Student: What is the target, and where is its site?

Tutor: It is a DUF3284 domain-containing protein from Marinilactibacillus, possibly just one domain of it. The site spans several helices and neighbouring strands, mixing hydrophobic side chains with charged and polar ones.

Student: Here is the target sequence: MKIDKKLKISTDQFYKQLIRSIQNDILTQTGEEVLEHELEGYSYDKNFPNNQIATMTITEIIHNKIYEYKMVTDKNIIVSRYTISSQEKNTCEVEYEEHVEFEGALQSLNDSFMGSVMMYFKKRRFASMLSNVERTVNKNESNE

And here is the starting design, a two-helix minibinder of 79 residues: MTLFEIFEEAKKENEEIEKIVVDPLEKIKKAFEESGDKENAEKVDNLIKAVKDYKKILLMELKQNYQDLEYIVKFFENQ

Structure prediction before any mutation:
């Protein structure tokens, strides 16, 4: 899955909020304060709804450019990557890219027409979330 | 609609996969069971379990996506 968005927020501010999100999650899940320069390679267990547990690993951090993590369960591996670039001051282009590996019957389902339908709904949902971010950011920037 | 409300609607739509995909499969499984075709009933049951597991994974991914973006929205809401 791949989604691109242009936002009226600086690269620095967008990246900063992503890092705050993961730092807060690590603090909530583990009780540890992890600094930005300590994030790459950091790994922790994270609880999700429906009694799901994933091992989260921060796989790549490049300041103001790349934020990538991996989530591993007993049934899948998910790699999520934000790539941030800027063409102008106070704007950024954000690329979200996701790769999923399943095992056994889940891989067969993911390769099927049924899996394509379920992935379409997921992509729509995430795109809606990004559009909300765009509206929220652009509203505050356009009032000036 | 807030980011939280978008996520909550996504959870509801994820539950609709149960009705669209799983409910027909449960009927097919029952038909095989009633006809004595235990092998195909088991194959359908395994597919149902896979669909339910896939649904849980989609929800986990959506929750993570929501969390990734939550702090950006909160920052601008607090201005």

How are edits to this binder judged?

Tutor: Each mutant is compared with the template, the best design so far. All structures and outcomes come from computational prediction of the interface, not from measurement.

Student: Take N14->Y + V51->A + N65->K. N14 has no stable contact, V51 touches target L109, and N65 hydrogen-bonds to target Y96 beside F126.

Tutor: This mutant outperforms the start in silico and becomes the template. Y14 lies against target M118 and K122, and A51 meets M114. K65 rests along target M1, Y96 and F126 and forms a salt bridge with E98. Added surface and charge pairing plausibly help, though no edit can be credited alone.

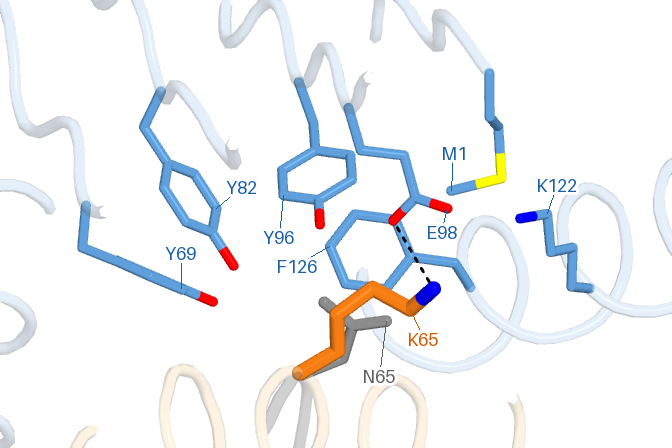
N65->K near target Y96, E98 and F126, with the old side chain gray, the new one orange and target residues blue. Only one of the repeated predictions is pictured each time, with dashes for its possible hydrogen bonds; the description keeps to bonds found in a majority of the models.

Student: What about M1->L + I57->M? The binder's M1 backbone hydrogen-bonds to target N132, and I57 touches target N76 and F102.

Tutor: The pair is predicted to be neutral, so the template stays. L1 keeps the bond, which needs no particular side chain. M57 extends to target I78 and V100 without evident benefit.

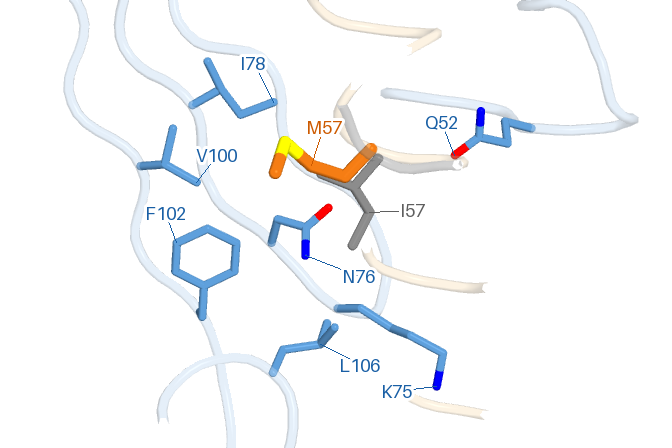
I57->M among target N76, I78, V100 and F102.

Student: And A10->Y + D53->S + M60->L? On the target, A10 touches R125, D53 pairs with K75, and M60 contacts F48 and T73.

Tutor: It performs like the template in silico. Y10 adds target M129 and a hydrogen bond to S128, S53 trades the salt bridge for contact with L106, and L60 meets F48, Q52 and M71. Binder I6 and F7 lose target M129, so gains and losses may cancel.

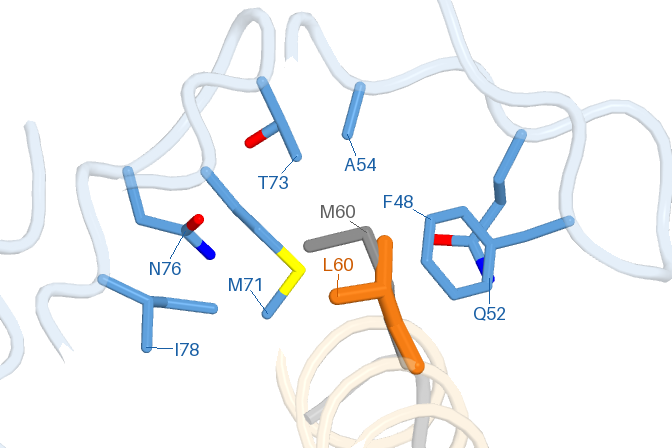
M60->L near target F48, Q52, M71 and T73.

Student: Consider E61->D + K65->Q + F75->Y. E61 pairs with target K122 but sits near the like-charged E98. K65 bridges to that E98, and F75 touches target Q17.

Tutor: Predicted binding is about unchanged. D61 keeps both charge relationships, and Y75 keeps its contact. Q65 hydrogen-bonds to target Y96 and E98, suggesting that an uncharged donor can stand in for lysine here.

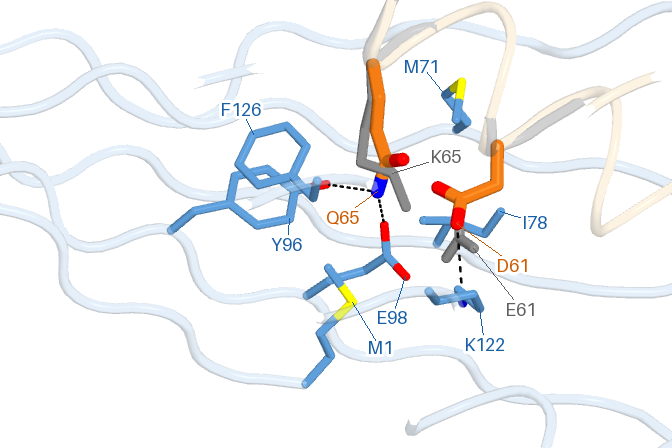
K65->Q + E61->D near target Y96, E98 and K122.

Student: How does F7->Y + Q67->Y fare? F7 rests on target M129, while Q67 hydrogen-bonds to target K46 and, through backbone, S21.

Tutor: It is level with the template in silico. Y7 still covers target M129. Y67 keeps the backbone bond and lies against target K46, perhaps replacing the lost hydrogen bond with packing.

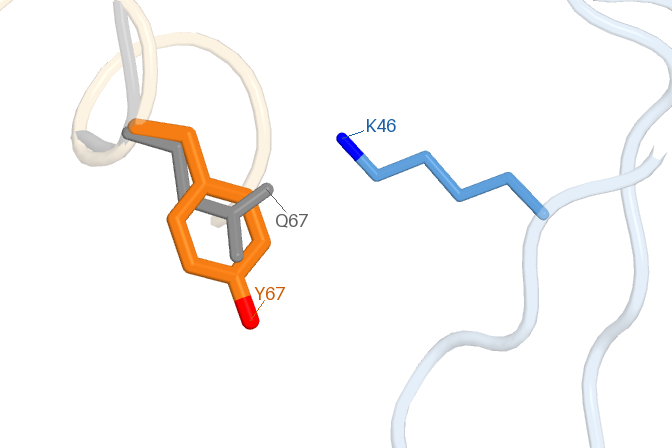
Q67->Y beside target K46.

Student: What of L59->N + K63->I + Q67->K? L59 grazes target N50, K63 leans on target F48, and Q67 bonds to target S21 and K46.

Tutor: The set is predicted to be neutral. N59 has no lasting contact, and I63 touches target F48 and P49. K67 keeps the backbone bond but puts positive charge near target K46; any repulsion appears small or offset.

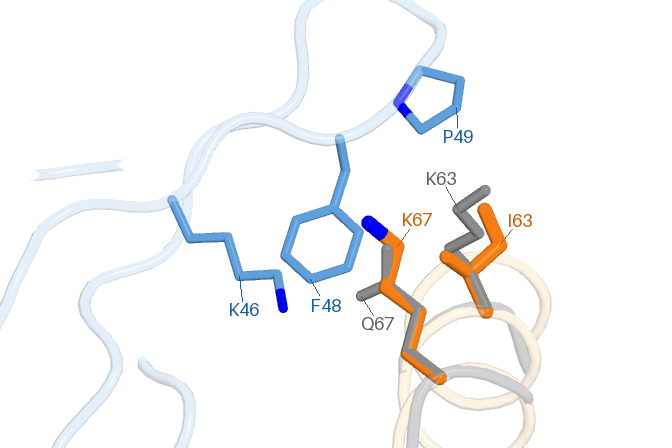
Q67->K + K63->I near target K46, F48 and P49.

Student: Take E9->A + I57->V + L59->K. E9 only brushes target R125, I57 contacts target N76 and F102, and L59 skims target N50.

Tutor: The model shows no real change. The smaller V57 reaches the same partners, while A9 and K59 remain at the fringe, where side-chain identity probably matters little.

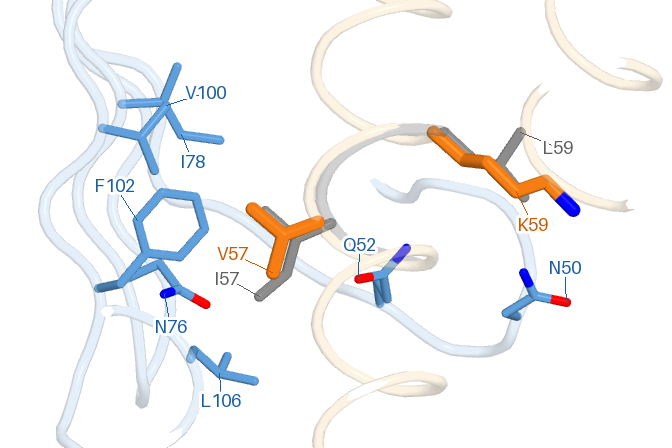
I57->V + L59->K near target N50, N76 and F102.

Student: And Y14->V + L58->Q? Both old residues touch target M118, and Y14 also touches K122.

Tutor: This mutant matches the template in silico. V14 gives up both contacts and merely grazes target R125, while Q58 keeps M118 and hydrogen-bonds to K122. Either that bond compensates or the tyrosine contributes little.

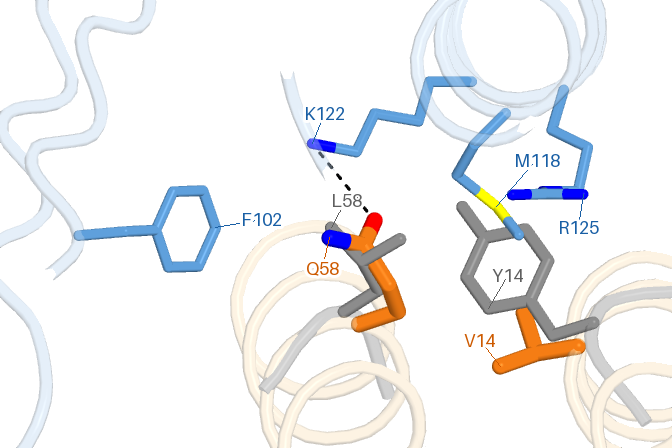
L58->Q + Y14->V near target M118, K122 and R125.

Student: What happens with A10->E + Q64->F? A10 touches target R125. Q64 hydrogen-bonds to target K46 amid F48, M56, Y69 and M71.

Tutor: They are predicted to be neutral together. E10 touches target R125 without forming a salt bridge. F64 keeps the same neighbours, so a ring in this largely hydrophobic pocket may make up for the lost hydrogen bond.

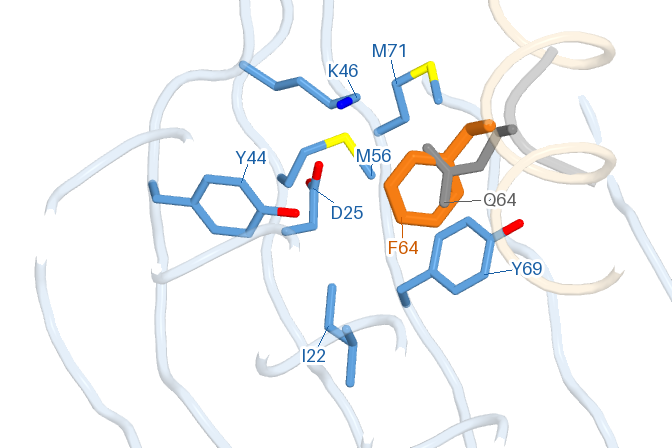
Q64->F among target K46, M56, Y69 and M71.

Student: Consider A10->N + L47->Q + F75->W. A10 sits against target R125, L47 has no persistent contact, and F75 meets target Q17.

Tutor: The mutant underperforms in silico and is set aside. N10 keeps target R125, Q47 stays unengaged, and W75 adds target Q13. Binder I6 loses target S128 and M129, but that also happens in a neutral mutant, so the contacts leave the drop unexplained.

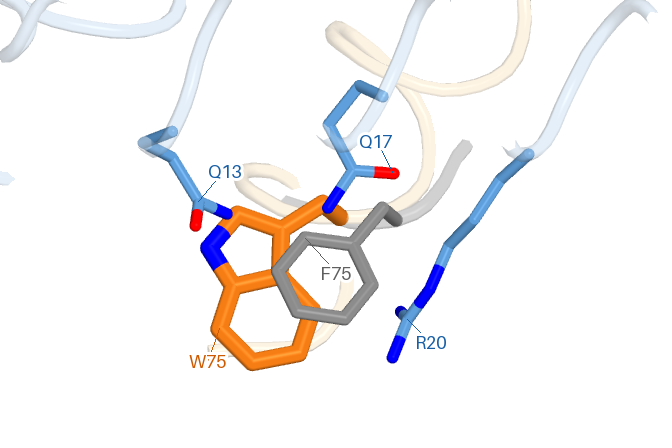
F75->W near target Q13, Q17 and R20.

Student: How about F7->P + K65->R? F7 covers target M129, and K65 pairs with target E98 alongside M1, Y96 and F126.

Tutor: This one is predicted to bind more weakly. R65 keeps those partners but approaches the positive target K122. P7 loses target M129, and binder M1, L3 and I6 lose contacts too. Proline cannot donate a helical backbone hydrogen bond and may dislodge the N-terminal end, though arginine could share the blame.

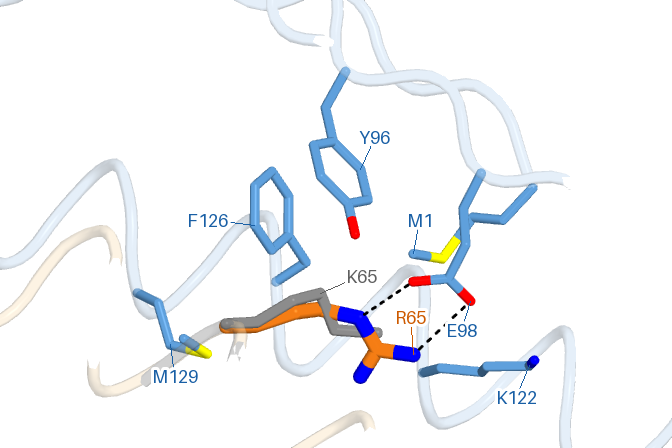
K65->R near target Y96, E98, K122 and F126.

Student: And I57->F + Y71->T? I57 touches target N76 and F102; Y71 lies along target R20, S21 and N24.

Tutor: It neither outperforms nor underperforms in silico. F57 exchanges target N76 for I78 and V100 while keeping F102, and T71 loses N24. Both positions seem to accept a change in size.

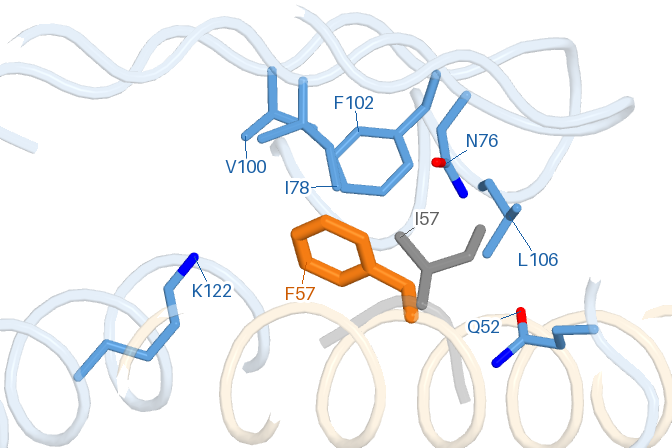
I57->F near target N76, I78, V100 and F102.

Student: What of F7->Q + L47->V? F7 contacts target M129, and L47 has no regular partner.

Tutor: The prediction is neutral. Q7 only brushes target M129, as V47 does L109. A ring at position 7 therefore looks dispensable, and here binder M1 and L3 hold their contacts.

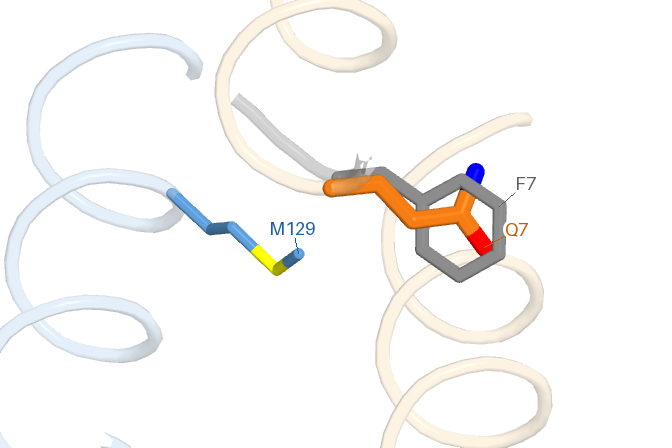
F7->Q beside target M129.

Student: Take F7->I + E13->L + I57->L. On the target, F7 touches M129, E13 lies by F121 and forms salt bridges with R124 and R125, and I57 meets N76 and F102.

Tutor: The combination is predicted to be deleterious. L13 still touches target F121 and R125 but cannot pair with arginine, and L57 adds target K75. I7 loses its contact, and binder M1, L3 and I6 pull away as they do with proline. The missing charge or the shifted helix could be responsible.

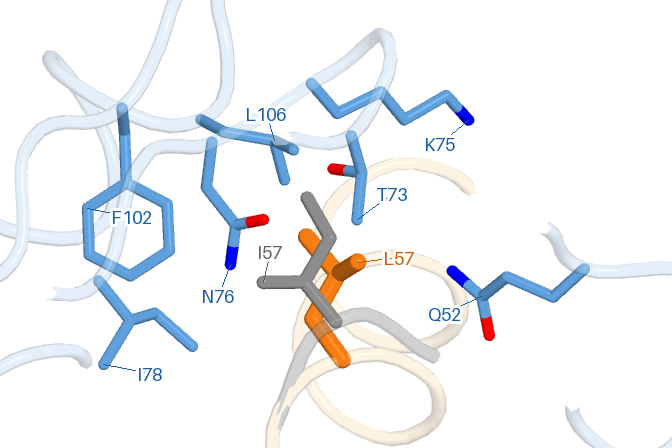
I57->L near target K75, N76 and F102.

Student: And L3->I + K63->R? L3 rests on target M129, and K63 on target F48.

Tutor: Predicted binding stays about the same, and so does the template. I3 keeps target M129, while R63 moves over to P49. Both edits preserve the side chain's character, which may be why little changes.

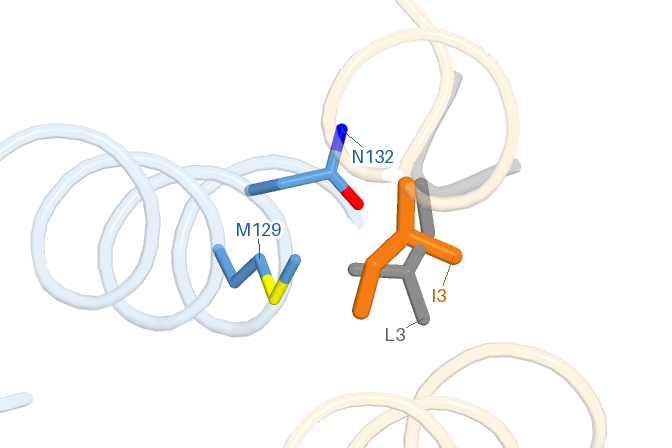
L3->I near target M129 and N132.

Student: What about T2->S + E13->D? T2 skims target N132. E13 touches target F121 and pairs with R124 and R125.

Tutor: This mutant is predicted to bind more tightly and becomes the template. S2 remains marginal. D13 keeps target F121 and the R125 salt bridge but loses R124, while binder I6 gains target R125. The shorter acid may seat the helix better, although the contacts do not clearly explain the gain or separate the edits.

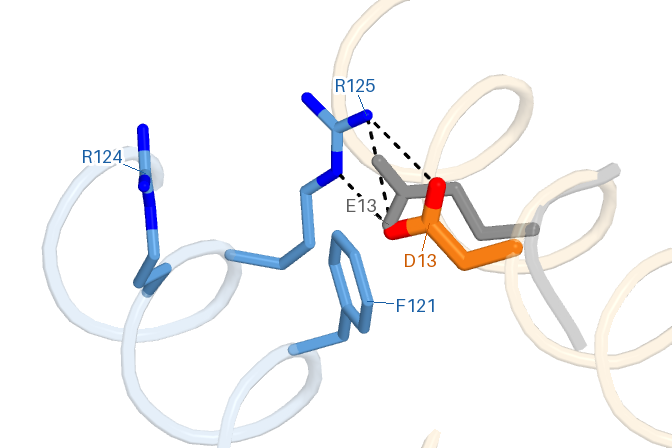
E13->D near target F121, R124 and R125.

Student: Consider Q67->E + D68->T + F75->Y. On the target, Q67 hydrogen-bonds to S21 and K46, D68 hydrogen-bonds to Y69 and Y82, and F75 touches Q17.

Tutor: It ties with the new template in silico. E67 forms a salt bridge with target K46 but nears the acidic D25. T68 loses both tyrosine bonds, and Y75 keeps target Q17. The new bridge may offset those costs.

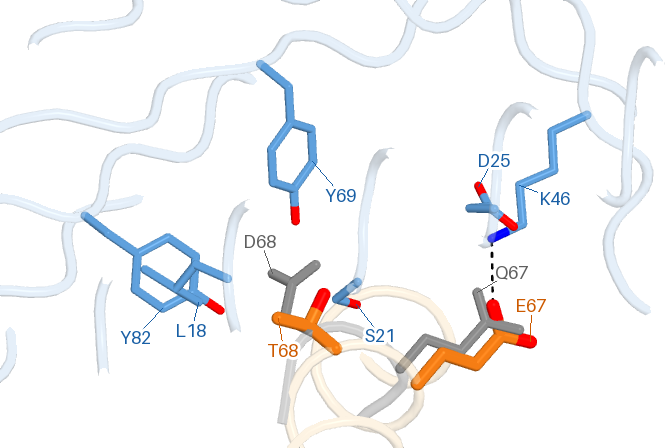
D68->T + Q67->E near target D25, K46, Y69 and Y82.

Student: And Q67->E + D68->T + Y71->T? Q67 and D68 start with those same bonds, and Y71 lies along target R20, S21 and N24.

Tutor: These edits are predicted to be neutral. E67 and T68 behave as before, while T71 loses target N24 but hydrogen-bonds to S21. This polar patch appears to accept alternative bonding patterns.

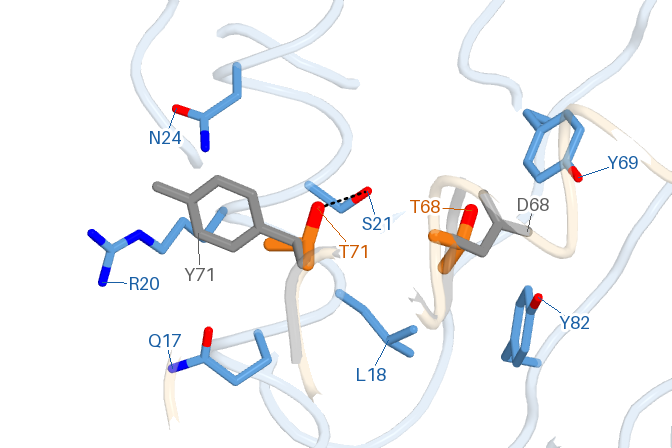
Y71->T + D68->T near target S21, N24, Y69 and Y82.

Student: Which design is best overall?

Tutor: The one carrying T2->S + E13->D + N14->Y + V51->A + N65->K. It outperforms the start in silico, with a confidently predicted interface. Its sequence is: MSLFEIFEEAKKDYEEIEKIVVDPLEKIKKAFEESGDKENAEKVDNLIKAAKDYKKILLMELKQKYQDLEYIVKFFENQ

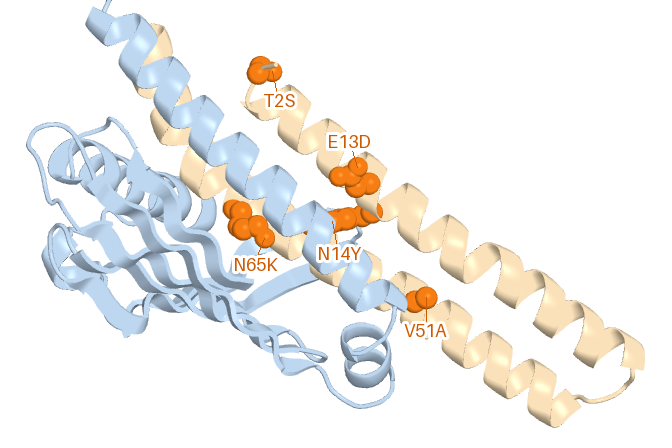
The final complex, with the target pale blue, the binder pale orange and side chains changed from the start as orange spheres.

Student: So what does this target want from a binder?

Tutor: The predictions favor a broad hydrophobic face along the second helix. Binder Y54 lies against target F102, L109 and M114 and hydrogen-bonds to N110. Binder L69, I72, V73 and F76 cover the region around target F14, F126, V133 and V137. These positions are never edited, so their importance is inferred from contacts alone. Position 57 accepts several hydrophobic sizes against target F102, and 64 takes glutamine or phenylalanine.

Among polar contacts, they favor an acid at binder 13 facing target R125, with aspartate in the best design, and lysine or glutamine at 65 facing target E98. An acid at 61 pairs with target K122, while 67, 68 and 71 appear adaptable.

They also favor keeping binder M1, L3 and I6 seated around target S128, M129 and N132. Be wary of proline or isoleucine at 7 and an uncharged residue at 13, and less certainly of N10, Q47, R65 and W75. Each appears in a mutant predicted to bind more weakly, though always alongside other edits.